Student: The target is bacterial large ribosomal subunit protein uL22: MQMQARYIPSEYRALYRYARISPRKARLVVDVVRNKQVDEALAILSTMPHRAARMVEKVIASALANAIDQQEPDPKKLHVVKIWVDEGPRLKRLRPISRGMATIIQRRMCHIGVHLGYPERG

The starting nanobody is: EVQLVESGGGLVQPGGSLTLSCAASGFTFRVFDMAWYRQAPGKKRELVAGILIKGGTDYMDSVKGRFTISRDNAKNSVYLQMNSLRAEDTAVYYCATKGDASDGFREENFKLWGQGTLVTVSS

Structure prediction before any mutation:
């Protein structure tokens, strides 16, 4: 008889879709925390004033919550083993400029993904 | 060990006050929204108060003005100050962490729960 055993995965994942931040700004932040231990990554992010840092904190926290739900024994020791930014759709807006004229501006979005796990030993 | 441990419950007379504490360990507390829930005998568990990582709070209507939620990230703790207690506040109070990136305090989004602390308000 199969008991309902808990499966302990090697990675924990999250995706923040449609983040209202440009891919360029998001990439600057994710590059700082790639391959860091989660506690170090979150400490670095806490010192950054950028909106993208708050979004990266949120996606890391979501992956940590998945780790906790799946009974990771030591979530603090996990590393940001993969983190990336994909371009999302753009929103077109009209912005008045002068003399009853307007210009089209584009608001960029992105998707931020993260995997938490343990680095390979090499 | 990943856990939440509540304390501070007890027997108190109507009109009295209690402070509940919840200590977190084994995970990075400061990046999670937190909440207090309560469950009276024979009732569904209900949200009492919630607190966001940036300090924003929300309360159920019947406790507004009487209860105050707060957090101390340096101590990995969340608190519930309960004033002007009433018999209907009698319940087991639970601390919980919210585990998704969305805003709001829906019970299904809470991943880690404490064992609870009993508050009894009676004369």

Tutor: Nothing here comes from an assay; all structures and effects on binding are a model's predictions.

Student: Numbering each chain sequentially, what does the binder mutation R30D do?

Tutor: The modelled interaction gets much weaker. In CDR1, R30 lies against target L42 and hydrogen-bonds to its backbone. With aspartate, the binder cannot be placed reliably, perhaps because a short, acidic side chain cannot donate that bond.

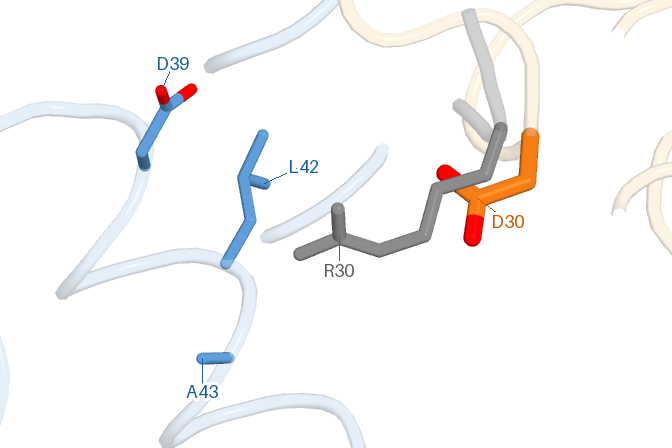
R30D near target D39, L42 and A43, with the old side chain gray, the new one orange and target residues blue. The close-ups each come from a single predicted structure, whose polar contacts are dashed; only those that persist from model to model count as bonds in the text.

Student: What about A101S/L112D in CDR3?

Tutor: The pair is predicted to be very harmful. A101 only grazes target K58 and S62, while L112 rests on target I68. The variant has no dependable binding position. A charge beside that isoleucine could be costly, but the two mutations aren't separated.

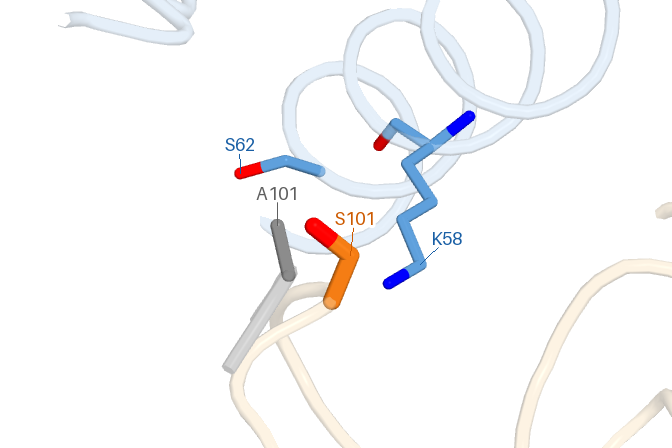
A101S near target K58 and S62, with the variant laid onto the baseline's pose.

Student: And V31H/L112F?

Tutor: The modelled interaction weakens sharply. V31 in CDR1 sits against target L42 and A61, and L112 against I68. Both replacements are bulkier and might crowd these surfaces, but the variant's placement is too uncertain to show that, and neither can be blamed alone.

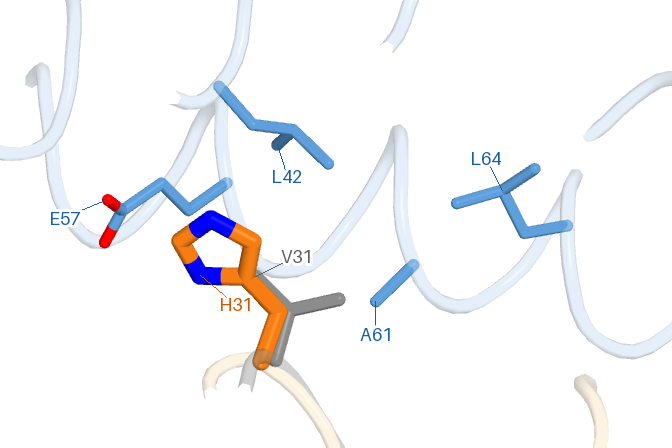
V31H near target L42, E57, A61 and L64, with the variant laid onto the baseline's pose.

Student: How does A101Y fare?

Tutor: It is predicted to be harmless, with no real gain, so the starting design remains the baseline. Where alanine hardly reaches the target, tyrosine contacts its Y16 and K58 and hydrogen-bonds to its L15 backbone. Extra contacts alone don't guarantee an improvement.

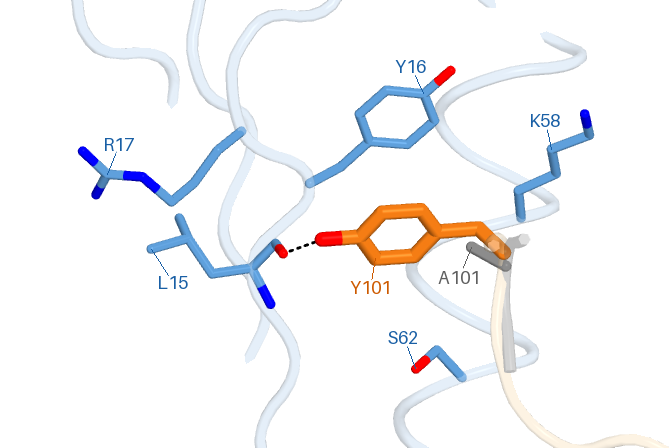
A101Y with target L15, Y16, R17, K58 and S62.

Student: What happens with A101F?

Tutor: The modelled interaction gets stronger, and this variant becomes the baseline. Unlike alanine, the ring spans the target's strand residues L15 and Y16 and helix residues K58, V59 and S62. Binder R30 also gains a salt bridge to target E57. The site probably favors nonpolar bulk, with tyrosine's hydroxyl harder to accommodate.

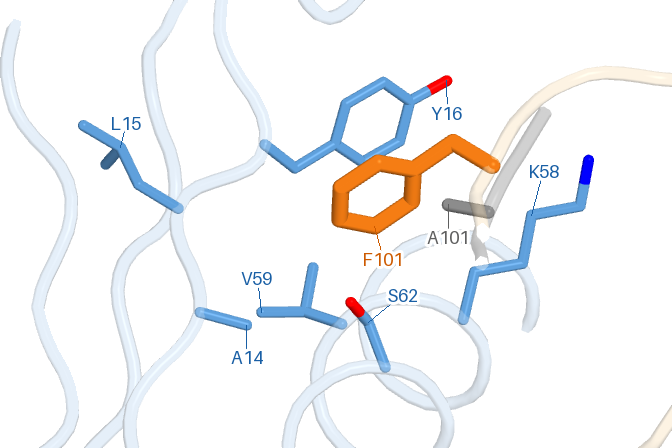
A101F with target A14, L15, Y16, K58, V59 and S62.

Student: And T28P in CDR1?

Tutor: It is predicted to be very helpful and joins the baseline. Threonine touches target L42, whereas proline also reaches L64 and K76. Elsewhere, binder G99 gains a hydrogen bond between its backbone and that of target S62, while R30 stops leaning on target L42. Proline's ring plausibly fits this largely nonpolar patch and may stiffen the loop.

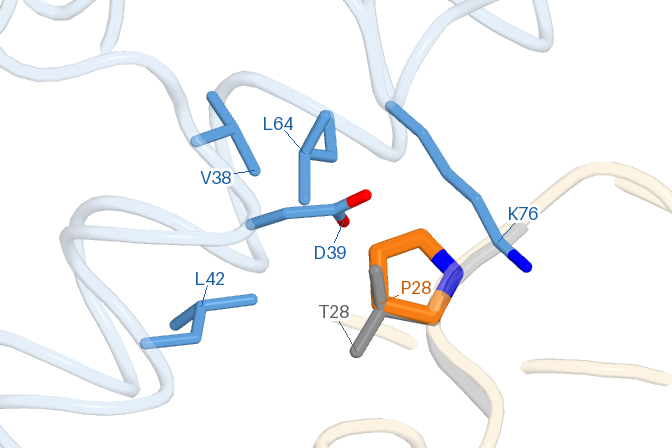
T28P with target V38, D39, L42, L64 and K76.

Student: What does R30S do?

Tutor: It makes the modelled interaction far weaker. Arginine's hydrogen bond to the target L42 backbone and its salt bridge with E57 disappear, and serine finds no lasting contact, probably for lack of reach and charge. Binder F101 also loses target L15.

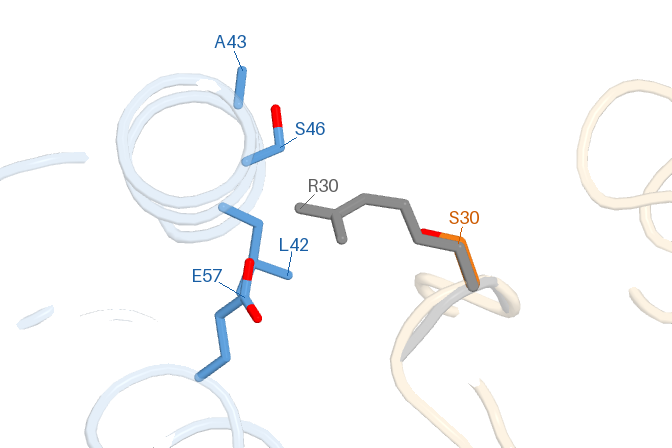
R30S with target L42, A43, S46 and E57.

Student: How about K54S/G104S?

Tutor: The modelled interaction gets much stronger, so both mutations are carried forward. Binder K54, in CDR2, lies against target R54, and serine leaves that contact. Position 104 in CDR3 has no steady partner before or after. Binder V31 now meets target E57, and binder I53 meets target K58. Relief of repulsion between positive charges is a reasonable explanation, but neither mutation appears alone, so the credit belongs to the pair.

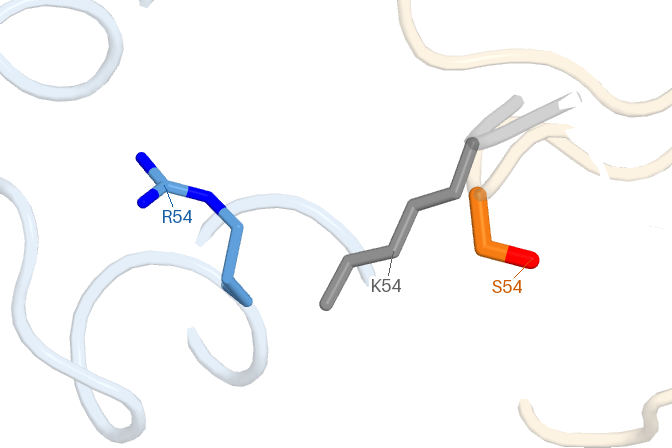
Binder K54S beside target R54.

Student: What comes of F32W/G99Y?

Tutor: Together they are predicted to be very harmful. At CDR1 position 32, tryptophan keeps phenylalanine's contacts with target A61, L64, A65 and I68. G99 in CDR3 only skims target A61, S62 and A65; tyrosine presses on A65, and binder L112 loses target I68. The combined bulk may disturb the fit along this helix.

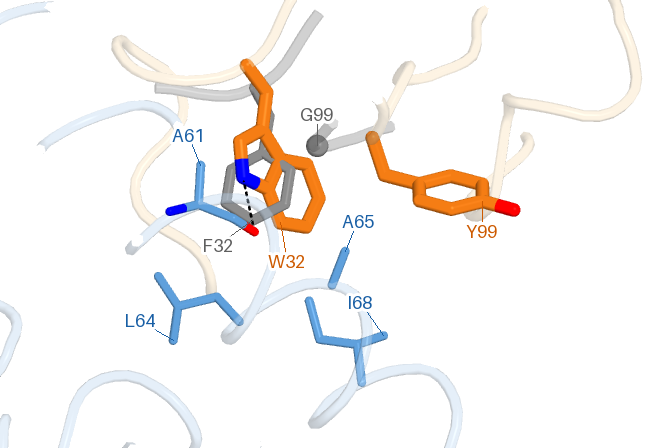
F32W/G99Y with target A61, L64, A65 and I68.

Student: And P28T/R30S?

Tutor: The modelled interaction is much weaker. Threonine keeps target L42 and hydrogen-bonds to D39 but gives up L64 and K76. Serine loses arginine's contacts with target L42, S46 and E57. Binder F32 and I53 also part from target I68 and K58, respectively. This agrees with the earlier single mutations at both positions.

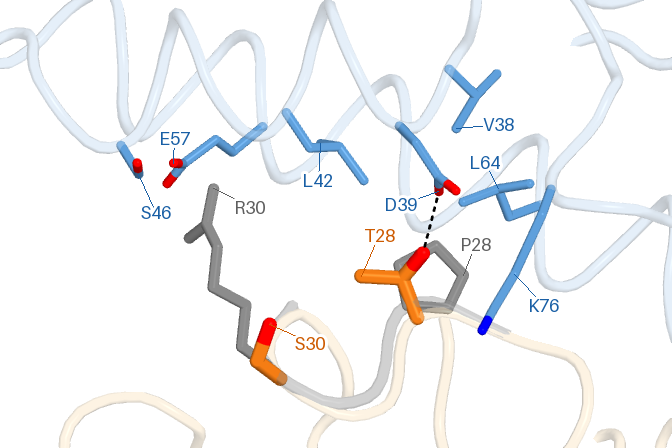
P28T/R30S with target V38, D39, L42, S46, E57, L64 and K76.

Student: What about G99F by itself?

Tutor: It is predicted to do considerable harm. The ring settles on target A65 and I68, where glycine makes little or no contact, but binder K111 loses target A65 and D69, and I53 loses target K58. A large side chain here seems to displace its neighbors, and glycine's flexibility may matter too.

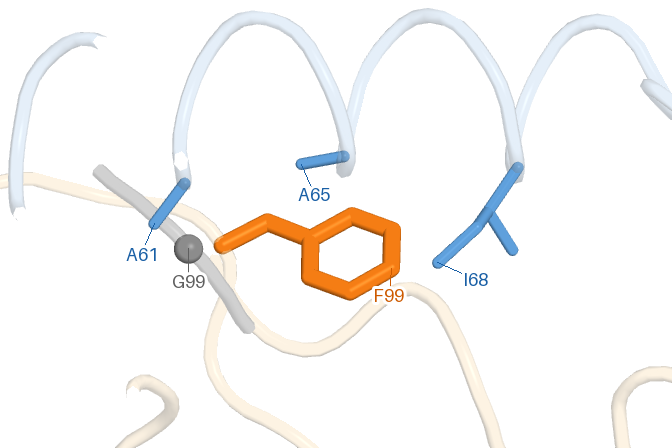
G99F with target A61, A65 and I68.

Student: How does F32V compare with the baseline?

Tutor: Its modelled interaction is far weaker. Phenylalanine covers target A61, L64, A65 and I68, and with valine no trustworthy arrangement of the complex emerges. Valine is hydrophobic too, but presumably too short to cover this helix face.

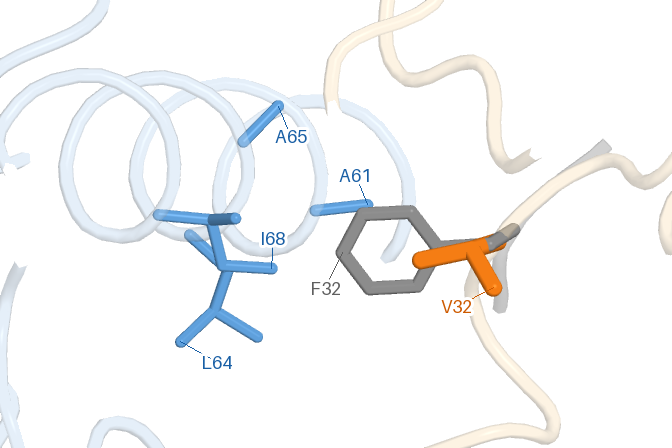
F32V with target A61, L64, A65 and I68.

Student: And F101I?

Tutor: The modelled interaction is about unchanged, and the baseline keeps F101. Isoleucine retains target Y16, K58 and V59, drops L15 and S62, and hydrogen-bonds to K58 through its own backbone. That suggests a sizeable nonpolar side chain suffices here, aromatic or not.

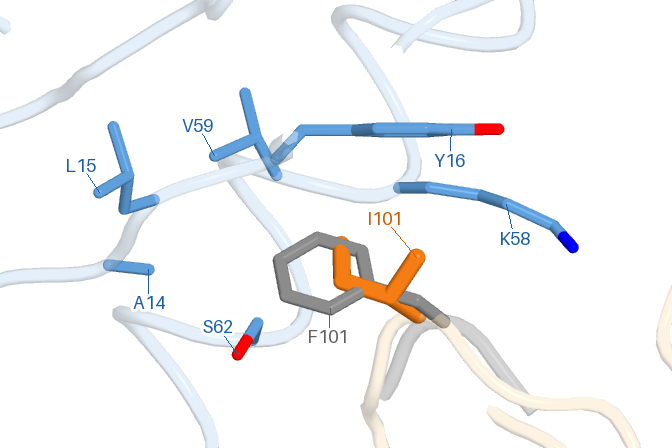
F101I with target A14, L15, Y16, K58, V59 and S62.

Student: What is the effect of R30W?

Tutor: It is predicted to be very harmful. Tryptophan still touches target L42, S46 and E57, but without arginine's hydrogen bond or salt bridge. Binder V31, F32 and I53 lose contacts as well. Bulk apparently cannot replace those polar interactions.

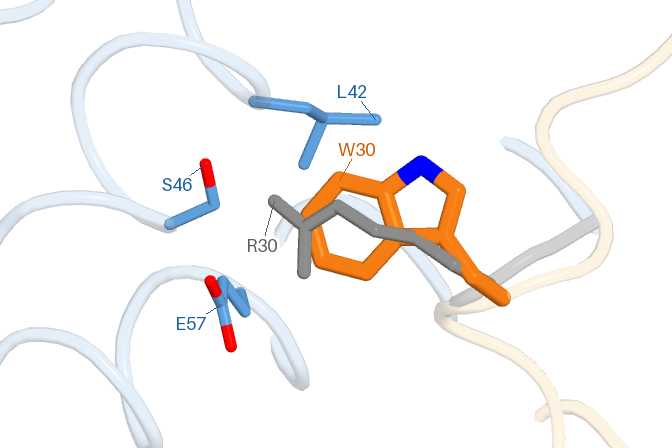
R30W with target L42, S46 and E57.

Student: What about G26Y/K111I?

Tutor: The modelled interaction weakens greatly. G26 in CDR1 brushes target P75 and K76, and tyrosine finds no stable partner. K111 in CDR3 contacts target A65 and D69, while isoleucine keeps only A65. Binder F32 and L112 both lose target I68. Removing a positive charge near D69 may contribute, though the pair leaves the cause open.

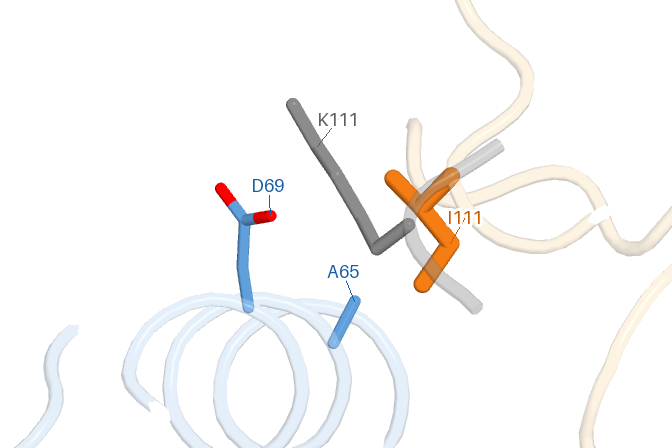
K111I with target A65 and D69.

Student: And P28S?

Tutor: That mutation is predicted to be strongly harmful. Serine trades proline's contacts with target L42, L64 and K76 for a hydrogen bond to D39, and binder I53 loses target K58. As with threonine, a hydroxyl seems a poor substitute for proline's shape.

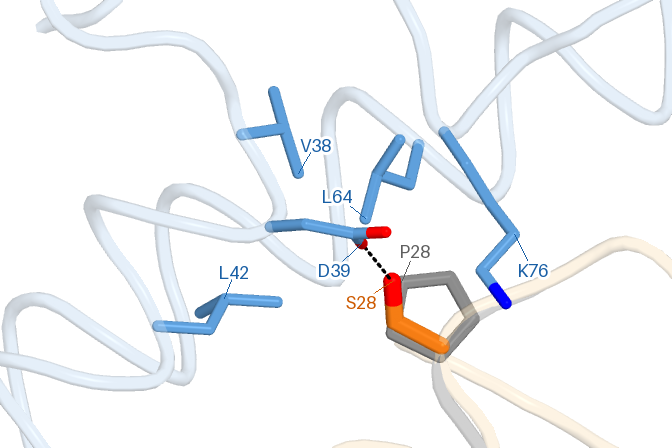
P28S with target V38, D39, L42, L64 and K76.

Student: Which variant ranks highest overall?

Tutor: The one carrying T28P/K54S/A101F/G104S. Its modelled interaction is much stronger than the starting design's, and its interface is predicted with confidence. Its sequence is: EVQLVESGGGLVQPGGSLTLSCAASGFPFRVFDMAWYRQAPGKKRELVAGILISGGTDYMDSVKGRFTISRDNAKNSVYLQMNSLRAEDTAVYYCATKGDFSDSFREENFKLWGQGTLVTVSS

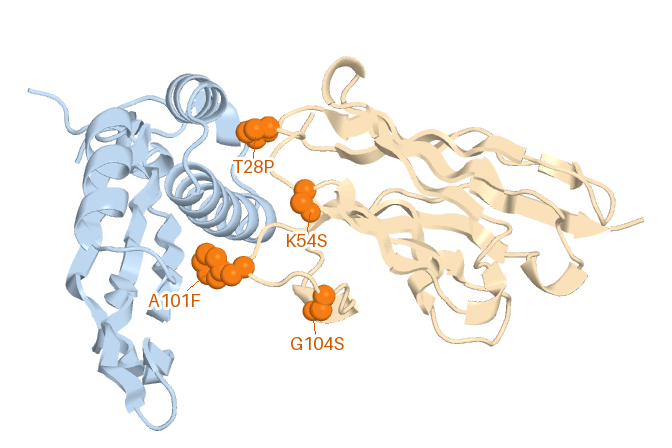
The whole final complex, with the target pale blue, the binder pale orange and side chains that differ from the start as orange spheres.

Student: So what does this target want from a binder?

Tutor: The predictions favor nonpolar coverage of target L42 and the helix face formed by A61, L64, A65 and I68. The binder supplies this through proline at 28 and phenylalanine at 32, supported by V2, F27, V31 and L112. At binder position 101, they favor phenylalanine or isoleucine, reaching between the target's strand and helix.

Around that core, they favor complementary charges. Binder R30 reaches both target E57 and the L42 backbone, and aspartate, serine and tryptophan all do much worse there. Binder D103 pairs with target K58, and binder K111 lies by target D69, though neither is varied alone. Serines at 54 and 104 are favored together, possibly because a positive charge beside target R54 is best avoided.

The predictions also argue against small polar residues at binder position 28, shrinking 32 to valine, and replacing G99 with an aromatic ring.